# Side-chain swaps in an antibody Fv designed against UPF0225 protein D779_2394

The starting design was an antibody Fv, modelled with its binding loops set against a long loop and neighbouring strands of its target, the UPF0225 protein D779_2394 from Pseudomonadota. All structures and effects on binding described here were predicted, not measured, and may be mistaken.

Target sequence: MPEPCPCGSGRPYPECCQPHIEGAARPRTAEELMRSRYTAYATHAIAYLSHSWHPDTRPSDLTPDRDLKWIGLKILSTEAGGPDDETGWVAFVARYKIGGRAHRLRERSRFVRHEGRWVYLDGEIEERHR

Starting design: VH: QVQLVQSGAEVKKPGASVKVSCKAFGYTFTDYLMHWVRQAPGQGLEWVGWILFKSNTTRYAQKFQGRVTMTRDTSISTAYMELSRLRSDDTAVYYCARYVYKDDVYSWSWGQGTMVTVSS VL: DIQMTQSPSSVSASVGDRVTIACQASQYIRSVLNWYQQRPGKAPQLLIYKASNLQSGVPSRFSGSGSGTDFTLTINSLQPEDFATYYCQQSFSPRLTFGGGTKLEIK

Folding the sequences together gives this model.
């Protein structure tokens, strides 16, 4: 049985994020991009993170924190970001562990088209959860 | 070759607004950010914000929220920064700039600057 | 916004001296920190990227170190052309911020 996708979509990895990370298919929506970028963080697919980031907002250092492990993603909402849109927003909560202690990241991420593909532009951290 | 050409110096009174223009040459400007940075006389650099032309999306420094508006006219490859409710401490040179990532390095390509003087 | 605090704000030094400039971020920024040199009447020029990497064409007497929140620019054996203002700048956040600058003056 194929492994479930780390993005928490409930779909097998080969049928969800793997085609995007491996370059076989581009994400059609901002949500698909967000899920694939989360999975890229969880699997340390650094080249994909760089490719799916707007070049003008991309950090110069994408080296993973070796002590940080991503453990879950929940999509809260989307605004625009469909196959024919130029801009999209995805609000989410991502959970991670550092030193055995769990943390949450809540962000509203903004996505745009760059050279015809969806890329991550920037985000606002909304509220901290306990 | 990237070139950014800005509008001329402005003198304004407190409470007024100023709109600085920046015309871009030598690249596909609609796909990239245009930053605005200012520098008061004898002072350090202060990032004001950026605009992404294609989607007309913006990000402003917290200090300027509510007073700055960045716009563009894609037909003439020109970005604008408007700062309202001017105060004397807004006196500065205002730069448009590209913050470009190439070959694992970020660097600035600057316009020539626009002096804005706010005096009563 | 992430505040960048530079120290000292100015320093007087002689040719041949070693100078150290500090930059502190108000929160963790990994090593996403650049150093710039600005001469009077000129735009800033990149010296160091990713906290410690020397930009092409910059003399080896410049070096950078640090990660997380605390960063240092060091200039060994000052030369006459090194008298300028130096800025740190973070791009970890989409809201870029600069340090307040350090003016290096000849004694």
């Amino acid at each position: 049985m194929p492994e479930p996708c780390p993005c928490g979509s409930g779909r097998p990895y080969p049928e969800c994020c793997q085609p995007h990370i491996e370059g076989a298919a581009r994400p059609r929506t901002a949500e698909e991009l967000m899920r694939s970028r989360y999975t890229a963080y969880a699997t340390h697919a650094i080249a994909y993170l760089s490719h799916s980031w707007h070049p003008d907002t991309r950090p110069s250092d994408l080296t993973p924190d070796r002590d940080l492990k991503w453990i879950g993603l929940k999509i809260l909402s989307t605004e625009a970001g469909g196959p024919d849109d130029e801009t999209g927003w995805v609000a989410f909560v991502a959970r991670y562990k550092i030193g055995g202690r769990a943390h949450r990241l809540r962000e509203r991420s903004r996505f745009v088209r760059h050279e015809g593909r969806w890329v991550y532009l920037d985000g606002e951290i909304e509220e901290r959860h306990r | 070759q990237v070139q950014l050409v800005q509008s001329g110096a402005e003198v304004k009174k407190p409470g007024a607004s100023v709109k600085v223009s920046c015309k871009a040459f030598g690249y596909t400007f609609t796909d990239y950010l245009m930053h605005w940075v200012r520098q008061a006389p004898g002072q350090g650099l202060e990032w004001v914000g950026w605009i992404l032309f294609k989607s007309n999306t913006t990000r402003y420094a917290q200090k300027f929220q509510g007073r700055v508006t960045m716009t563009r006219d894609t037909s003439i490859s020109t970005a604008y920064m408007e700062l309202s409710r001017l105060r004397s401490d807004d006196t500065a040179v205002y730069y448009c700039a590209r913050y470009v990532y190439k070959d694992d390095v970020y660097s600035w390509s600057w316009g020539q600057g626009t002096m804005v003087t706010v005096s009563s | 916004d992430i505040q960048m605090t530079q120290s000292p704000s100015s320093v007087s030094a002689s040719v041949g001296d070693r100078v150290t400039i500090a930059c502190q971020a108000s929160q963790y920024i990994r090593s996403v920190l650049n150093w710039y040199q600005q001469r009077p009447g000129k735009a800033p020029q990149l010296l160091i990227y990713k906290a410690s990497n020397l930009q092409s064409g910059v003399p080896s007497r410049f070096s950078g170190s640090g990660s997380g929140t605390d960063f240092t620019l060091t200039i060994n054996s000052l030369q006459p052309e090194d008298f300028a203002t130096y800025y740190c700048q973070q791009s970890f956040s989409p809201r870029l911020t600069f340090g307040g600058g350090t003016k290096l003056e000849i004694k």

Residues are numbered sequentially along each chain, not by an antibody scheme. The heavy chain made most of the initial contacts. Heavy-chain Tyr32, Leu33 and Arg98 gathered around target Asp56, while heavy-chain Tyr101 and Tyr106 lay against target Arg58. CDR-H2 covered the strands, where heavy-chain Arg59 formed salt bridges with target Asp122 and Glu124. Light-chain Arg30 and Lys50 hydrogen-bonded to the backbone further along the target loop.

## 1. Heavy-chain Leu33Lys

The swap Leu33Lys in the heavy chain was predicted to impair binding. The leucine had rested against target Asp56 and shared a backbone hydrogen bond with it. A lysine might seem a natural partner for that aspartate, but the variant could not be placed reliably, leaving the cause uncertain. The starting design was kept.

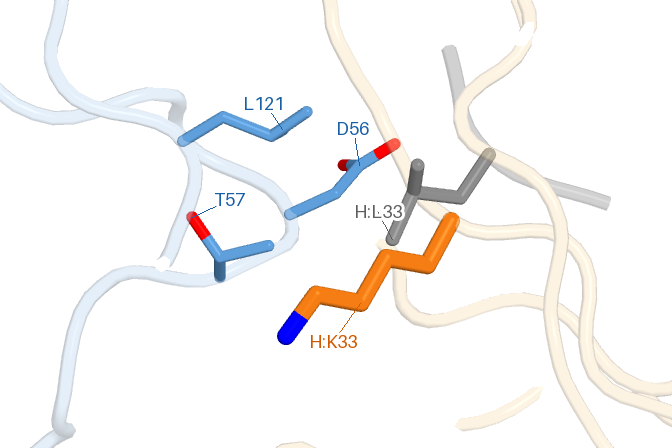
Heavy-chain Leu33Lys overlaid on the earlier pose, with the old side chain in gray, the new one in orange and target Asp56, Thr57 and Leu121 in blue. These views use one predicted model apiece and draw its polar contacts as dashes; a bond that most other predictions lack is treated as absent in the text.

## 2. Heavy-chain Thr57Val + Arg98Ile + Tyr106Asn

With heavy-chain Thr57Val + Arg98Ile + Tyr106Asn, the design ranked worse than the start and was set aside. The threonine had contacted target Arg110, the arginine had formed a salt bridge with target Asp56, and the tyrosine had hydrogen-bonded to the backbone of target Pro55 and Arg58. No dependable pose emerged. Isoleucine cannot supply the charge and asparagine has less reach than tyrosine, so either loss may have contributed.

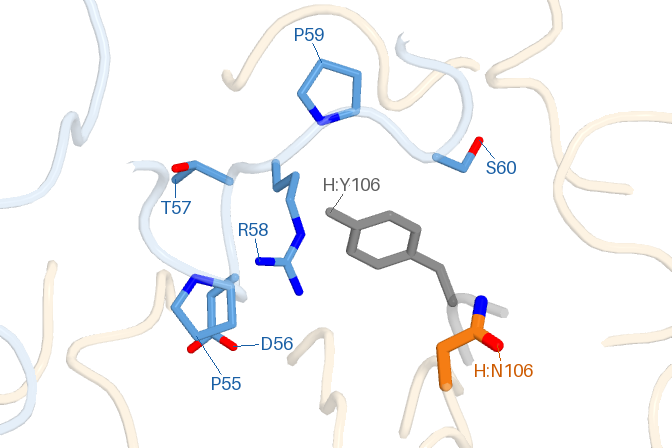
Heavy-chain Tyr106Asn overlaid on the earlier pose, beside target Pro55 to Ser60.

## 3. Heavy-chain Tyr32Phe + Lys54Tyr + Arg98Lys

Heavy-chain Tyr32Phe + Lys54Tyr + Arg98Lys was expected to reduce affinity and was not retained. Heavy-chain Tyr32 and Arg98 had both engaged target Asp56, whereas heavy-chain Lys54 only grazed target Glu86 and Arg113. Even conservative swaps might disturb the fit around the aspartate, but the variant's placement was too uncertain to show this.

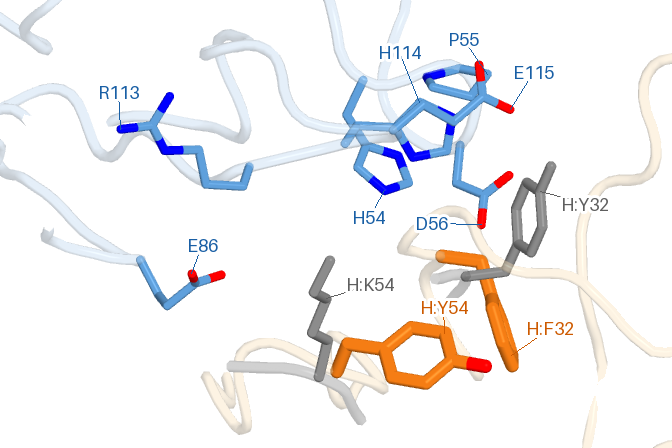
Heavy-chain Tyr32Phe + Lys54Tyr overlaid on the earlier pose, near target Asp56, Glu86, Arg113 and His114.

## 4. Heavy-chain Leu52Ile + light-chain Arg30Phe + Ser91Asp

Heavy-chain Leu52Ile + light-chain Arg30Phe + Ser91Asp ranked far better than the start and became the best design so far. Light-chain Arg30 had hydrogen-bonded to the backbone of target Asp61 and Thr63. The phenylalanine instead nestled among target Tyr41, Leu62, Thr63 and Pro64, a largely nonpolar patch that plausibly suits a ring. Heavy-chain residue 52 exchanged contacts with target His54, Val112 and Leu121 for contact with target Asp56, and light-chain Asp91 just reached target Pro59.

The whole pose also shifted. Light-chain Tyr28 gained hydrogen bonds to the side chain and backbone of target Asp65, while CDR-H1 lost contacts with target His54 and Asp56, and heavy-chain Asp31 came near the latter's like charge. The gain could not be assigned to any single swap.

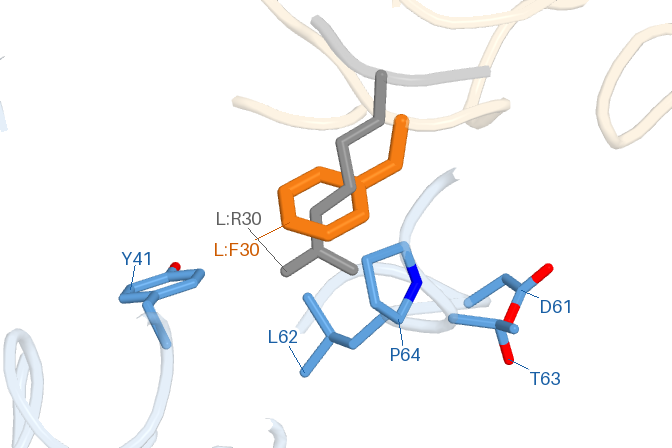
Light-chain Arg30Phe, with the old binder overlaid on the new pose, among target Tyr41 and Asp61 to Pro64.

## 5. Heavy-chain Tyr32Asp + light-chain Phe30Ile + Arg95Lys

Heavy-chain Tyr32Asp + light-chain Phe30Ile + Arg95Lys was predicted to be strongly deleterious and was discarded. No trustworthy pose was obtained. The swaps removed the ring beside target Tyr41, added a negative charge where the tyrosine had brushed target Asp56, and shortened the side chain lying against target Glu124. Any of these could have been costly.

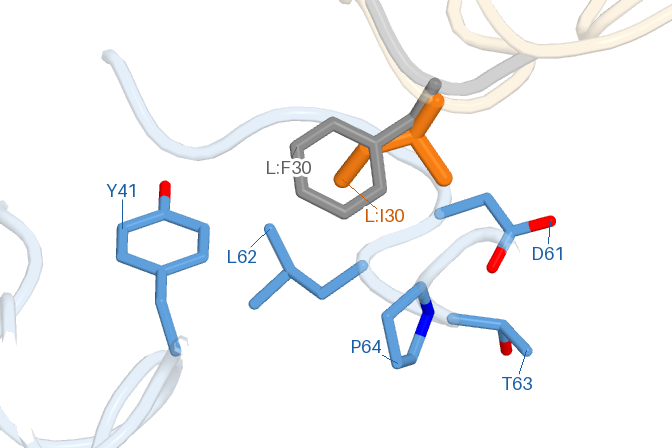
Light-chain Phe30Ile with target Tyr41 and Asp61 to Pro64.

## 6. Light-chain Tyr28Phe

With light-chain Tyr28Phe alone, the modelled interaction became much weaker. The phenylalanine still contacted target Leu68 and Tyr96 and kept the backbone hydrogen bond to the latter. However, the tyrosine's hydrogen bonds to target Asp65 disappeared, as did the bond from light-chain Ser67 to the same residue. Since only a hydroxyl was removed, that group probably anchored a small polar network. The tyrosine was kept.

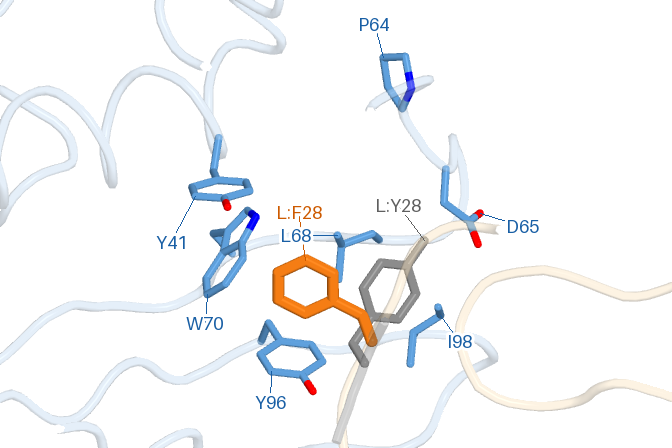
Light-chain Tyr28Phe among target Tyr41, Asp65, Leu68, Trp70, Tyr96 and Ile98.

## 7. Heavy-chain Arg59Met + Tyr106Arg + light-chain Phe30Met

Heavy-chain Arg59Met + Tyr106Arg + light-chain Phe30Met was expected to reduce affinity greatly and was dropped. Heavy-chain Met59 touched target Asp122 without the former salt bridge, and heavy-chain Arg106 left target Ser60 to bond with the backbone of target Asp56 and Arg58. Light-chain Met30 lost the nonpolar patch and merely skimmed target Asp61, while light-chain Tyr28 lost part of its hold. Together, these losses appear to have outweighed the new bonds.

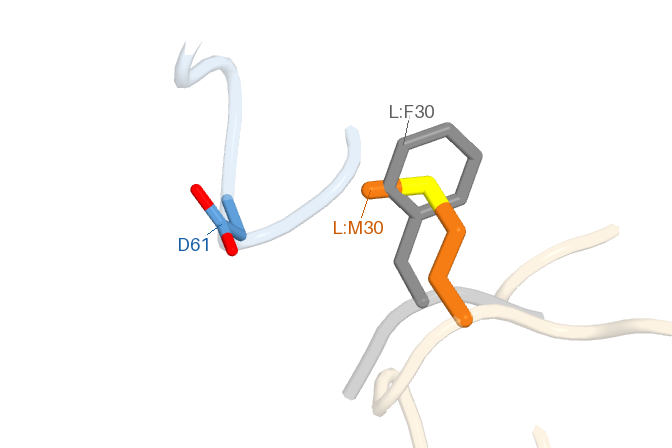
Light-chain Phe30Met near target Asp61, with the old binder overlaid on the new pose.

## 8. Heavy-chain Asp31Asn + Arg59Lys + Tyr99Phe

Heavy-chain Asp31Asn + Arg59Lys + Tyr99Phe was predicted to be neutral, so the step 4 design remained the best so far. The asparagine removed a like charge near target Asp56, the lysine moved the salt bridge from target Asp122 to Glu124, and the phenylalanine stayed at the edge of target Ser60. The effects may have been small or may have cancelled.

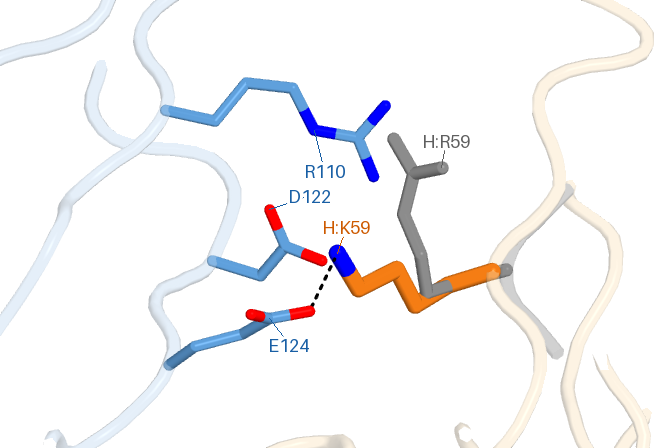
Heavy-chain Arg59Lys with target Arg110, Asp122 and Glu124.

## 9. Heavy-chain Tyr101Asn

Heavy-chain Tyr101Asn was predicted to improve binding and was carried forward. In the shifted pose, this CDR-H3 tyrosine had no steady contact with the target, whereas the asparagine settled against target Ser60. A compact polar side chain seems to fit this stretch of loop better than a bulky ring.

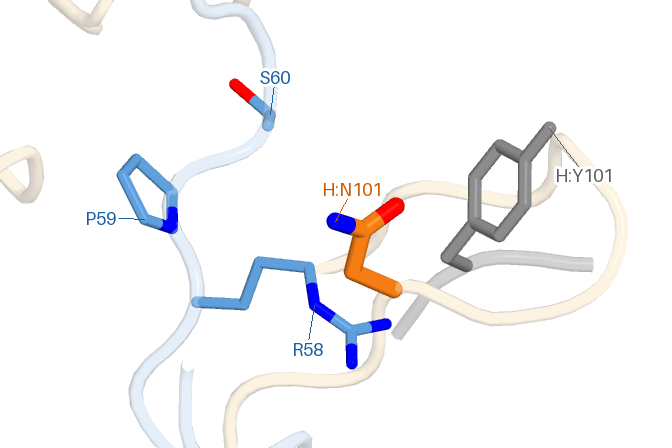
Heavy-chain Tyr101Asn beside target Arg58, Pro59 and Ser60.

## 10. Heavy-chain Tyr99Arg

On adding heavy-chain Tyr99Arg, the modelled interaction grew stronger, giving a new best design so far. The tyrosine had made only glancing contact with target Arg58, Pro59 and Ser60. The arginine hydrogen-bonded to the backbone of target Asp56 and Arg58. Its long side chain carries several donors suited to exposed carbonyls, which probably more than repaid the lost contact between light-chain Val32 and target Pro59.

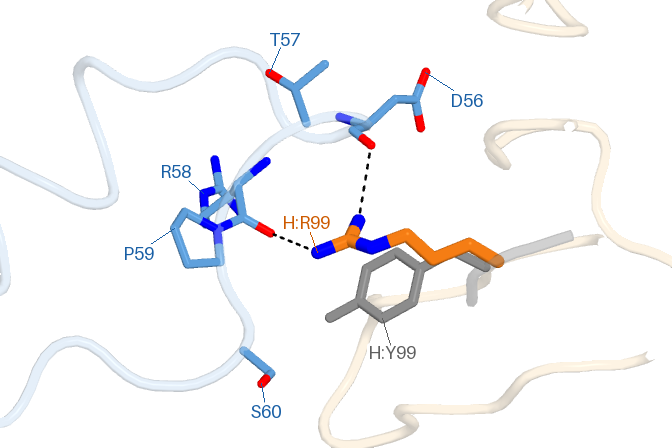
Heavy-chain Tyr99Arg alongside target Asp56 to Ser60.

## 11. Heavy-chain Ile52Ala + Thr57Val + light-chain Val32Ala

Heavy-chain Ile52Ala + Thr57Val + light-chain Val32Ala ranked far worse than the step 10 design and was not adopted. Heavy-chain Ile52 had by now lain against target His54 and Asp56, and light-chain Val32 against target Asp61, but both alanines scarcely reached the target. Heavy-chain residue 57 remained marginal. Light-chain Ser31 gained contact with target Asp61, while heavy-chain Asn101 and light-chain Ser67 lost contacts. Reduced side-chain bulk is a plausible explanation.

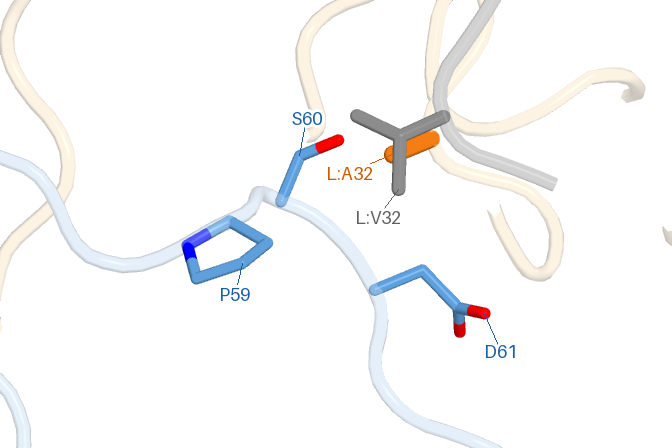
Light-chain Val32Ala with target Pro59, Ser60 and Asp61.

## 12. Heavy-chain Tyr106Gln

Heavy-chain Tyr106Gln was predicted to be deleterious, and the tyrosine stayed. The glutamine replaced the ring's contact with target Ser60 by a hydrogen bond, but heavy-chain Arg99 lost its bond to the backbone of target Asp56, and heavy-chain Asn101 lost those it had formed to the backbone of target Arg58 and Pro59. The ring may therefore help to position its CDR-H3 neighbours.

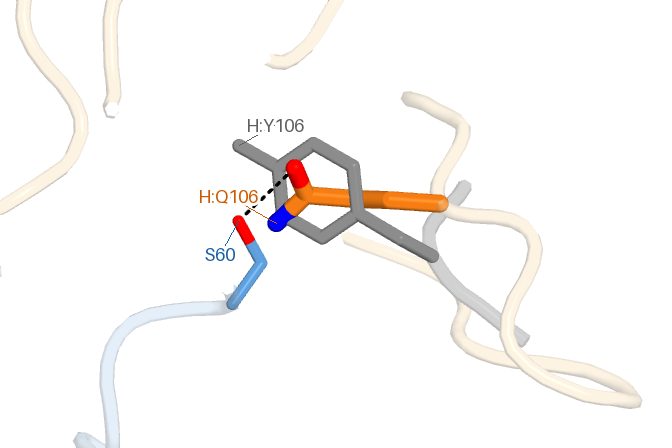
Heavy-chain Tyr106Gln next to target Ser60.

## 13. Heavy-chain Tyr32Leu + light-chain Val32Lys + Phe92Tyr

Heavy-chain Tyr32Leu + light-chain Val32Lys + Phe92Tyr was predicted to impair binding severely and was rejected. Heavy-chain Tyr32 had been peripheral, but light-chain Val32 had contacted target Asp61, and light-chain Phe92 had rested on target Trp53 and Pro59. A long lysine or an added hydroxyl may have been hard to accommodate, although no reliable pose was available to support either idea.

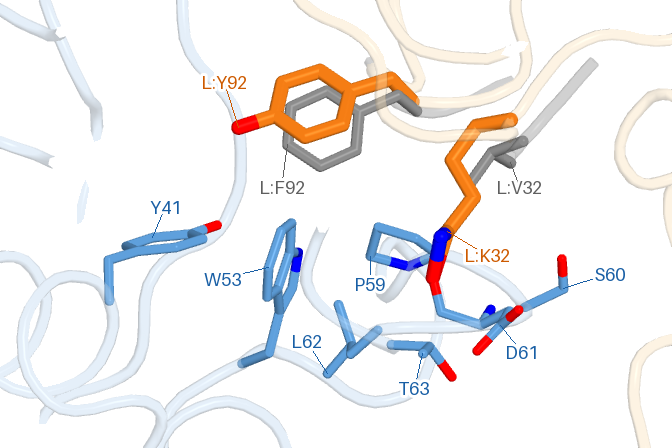
Light-chain Val32Lys + Phe92Tyr with target Tyr41, Trp53 and Pro59 to Thr63.

## 14. Heavy-chain Thr58Lys

Heavy-chain Thr58Lys ranked about the same as the best design so far and was not taken up. The threonine's backbone hydrogen bond with target Arg110 gave way to a faint contact, suggesting that the bond contributed little.

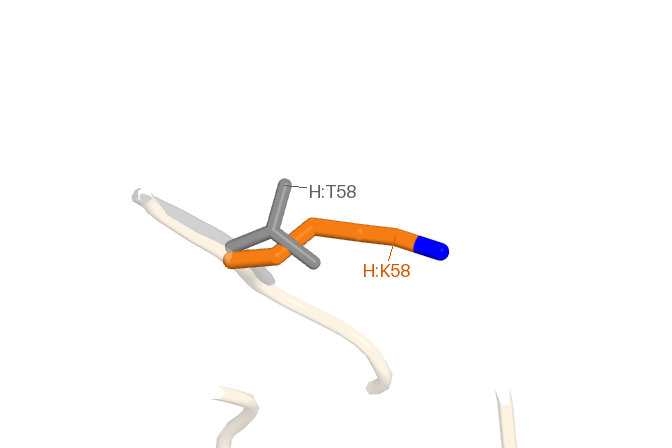
Heavy-chain Thr58Lys, with no target residue near enough to be drawn.

## 15. Heavy-chain Ile52Lys + Asn101Phe + light-chain Ser31Thr

Heavy-chain Ile52Lys + Asn101Phe + light-chain Ser31Thr was expected to reduce affinity sharply and was set aside. The variant could not be positioned with confidence. Phenylalanine cannot offer the asparagine's polar side chain to the backbone of target Arg58 and Pro59, and lysine introduced a charge where isoleucine had fitted against target His54 and Asp56. Either may have mattered, whereas the serine had hardly contacted the target.

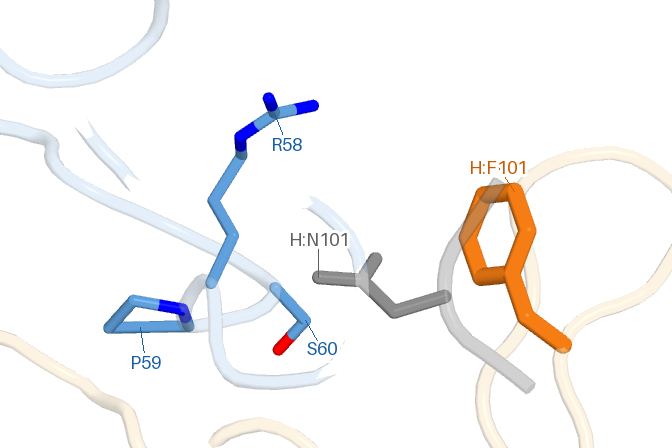
Heavy-chain Asn101Phe beside target Arg58, Pro59 and Ser60.

## 16. Light-chain Ser31Ala

Light-chain Ser31Ala left the modelled interaction essentially unchanged and was not carried forward. Both residues only brushed target Asp61, so this hydroxyl appeared dispensable.

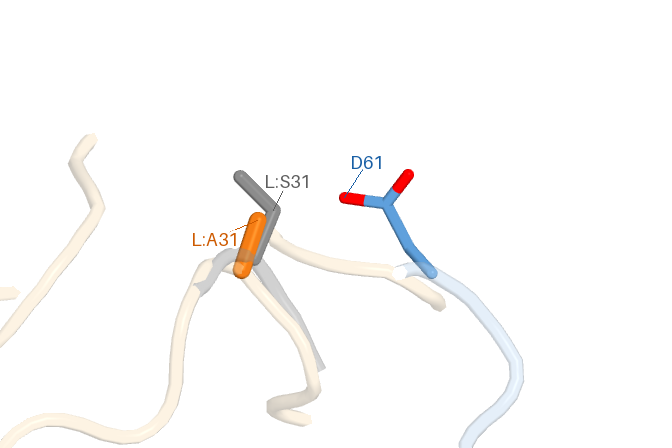
Light-chain Ser31Ala near target Asp61.

## The final design and what the target favours

The best design overall came from step 10 and ranked far better than the start, with a confidently predicted interface. It carried heavy-chain Leu52Ile + Tyr99Arg + Tyr101Asn and light-chain Arg30Phe + Ser91Asp.

Final design: VH: QVQLVQSGAEVKKPGASVKVSCKAFGYTFTDYLMHWVRQAPGQGLEWVGWIIFKSNTTRYAQKFQGRVTMTRDTSISTAYMELSRLRSDDTAVYYCARRVNKDDVYSWSWGQGTMVTVSS VL: DIQMTQSPSSVSASVGDRVTIACQASQYIFSVLNWYQQRPGKAPQLLIYKASNLQSGVPSRFSGSGSGTDFTLTINSLQPEDFATYYCQQDFSPRLTFGGGTKLEIK

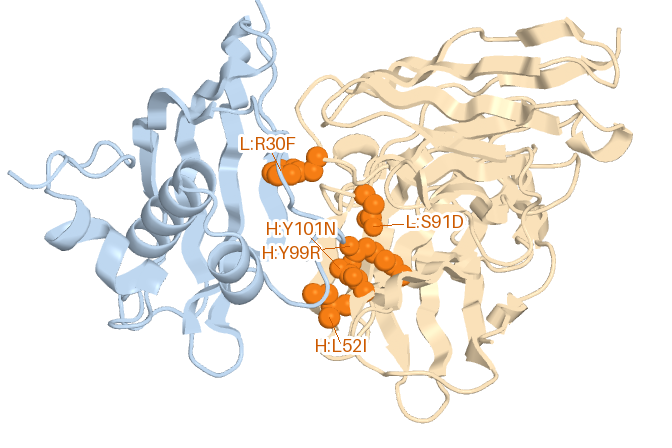
The final complex, with the target in pale blue, the binder in pale orange and side chains that differ from the start as orange spheres.

On the light chain, the predictions favour aromatic residues. Light-chain Tyr28 had the clearest support, with its hydroxyl engaging target Asp65. Light-chain Phe30 covered the patch around target Tyr41, and light-chain Phe92 met target Trp53 and Pro59, although both positions were varied only alongside others.

On the heavy chain, the predictions favour hydrogen-bond donors facing the target backbone from Asp56 to Pro59, supplied by heavy-chain Arg99 and Asn101, with heavy-chain Tyr106 beside them. Combined swaps point more tentatively to a branched nonpolar residue at heavy-chain position 52, valine at light-chain position 32, and a positive charge at heavy-chain position 59 facing target Asp122 or Glu124.

The predictions argue against removing the light-chain Tyr28 hydroxyl, placing a ring at heavy-chain position 101, and shrinking or charging the close-fitting nonpolar side chains. They also disfavour gaining a new hydrogen bond at the expense of those that neighbouring residues already make.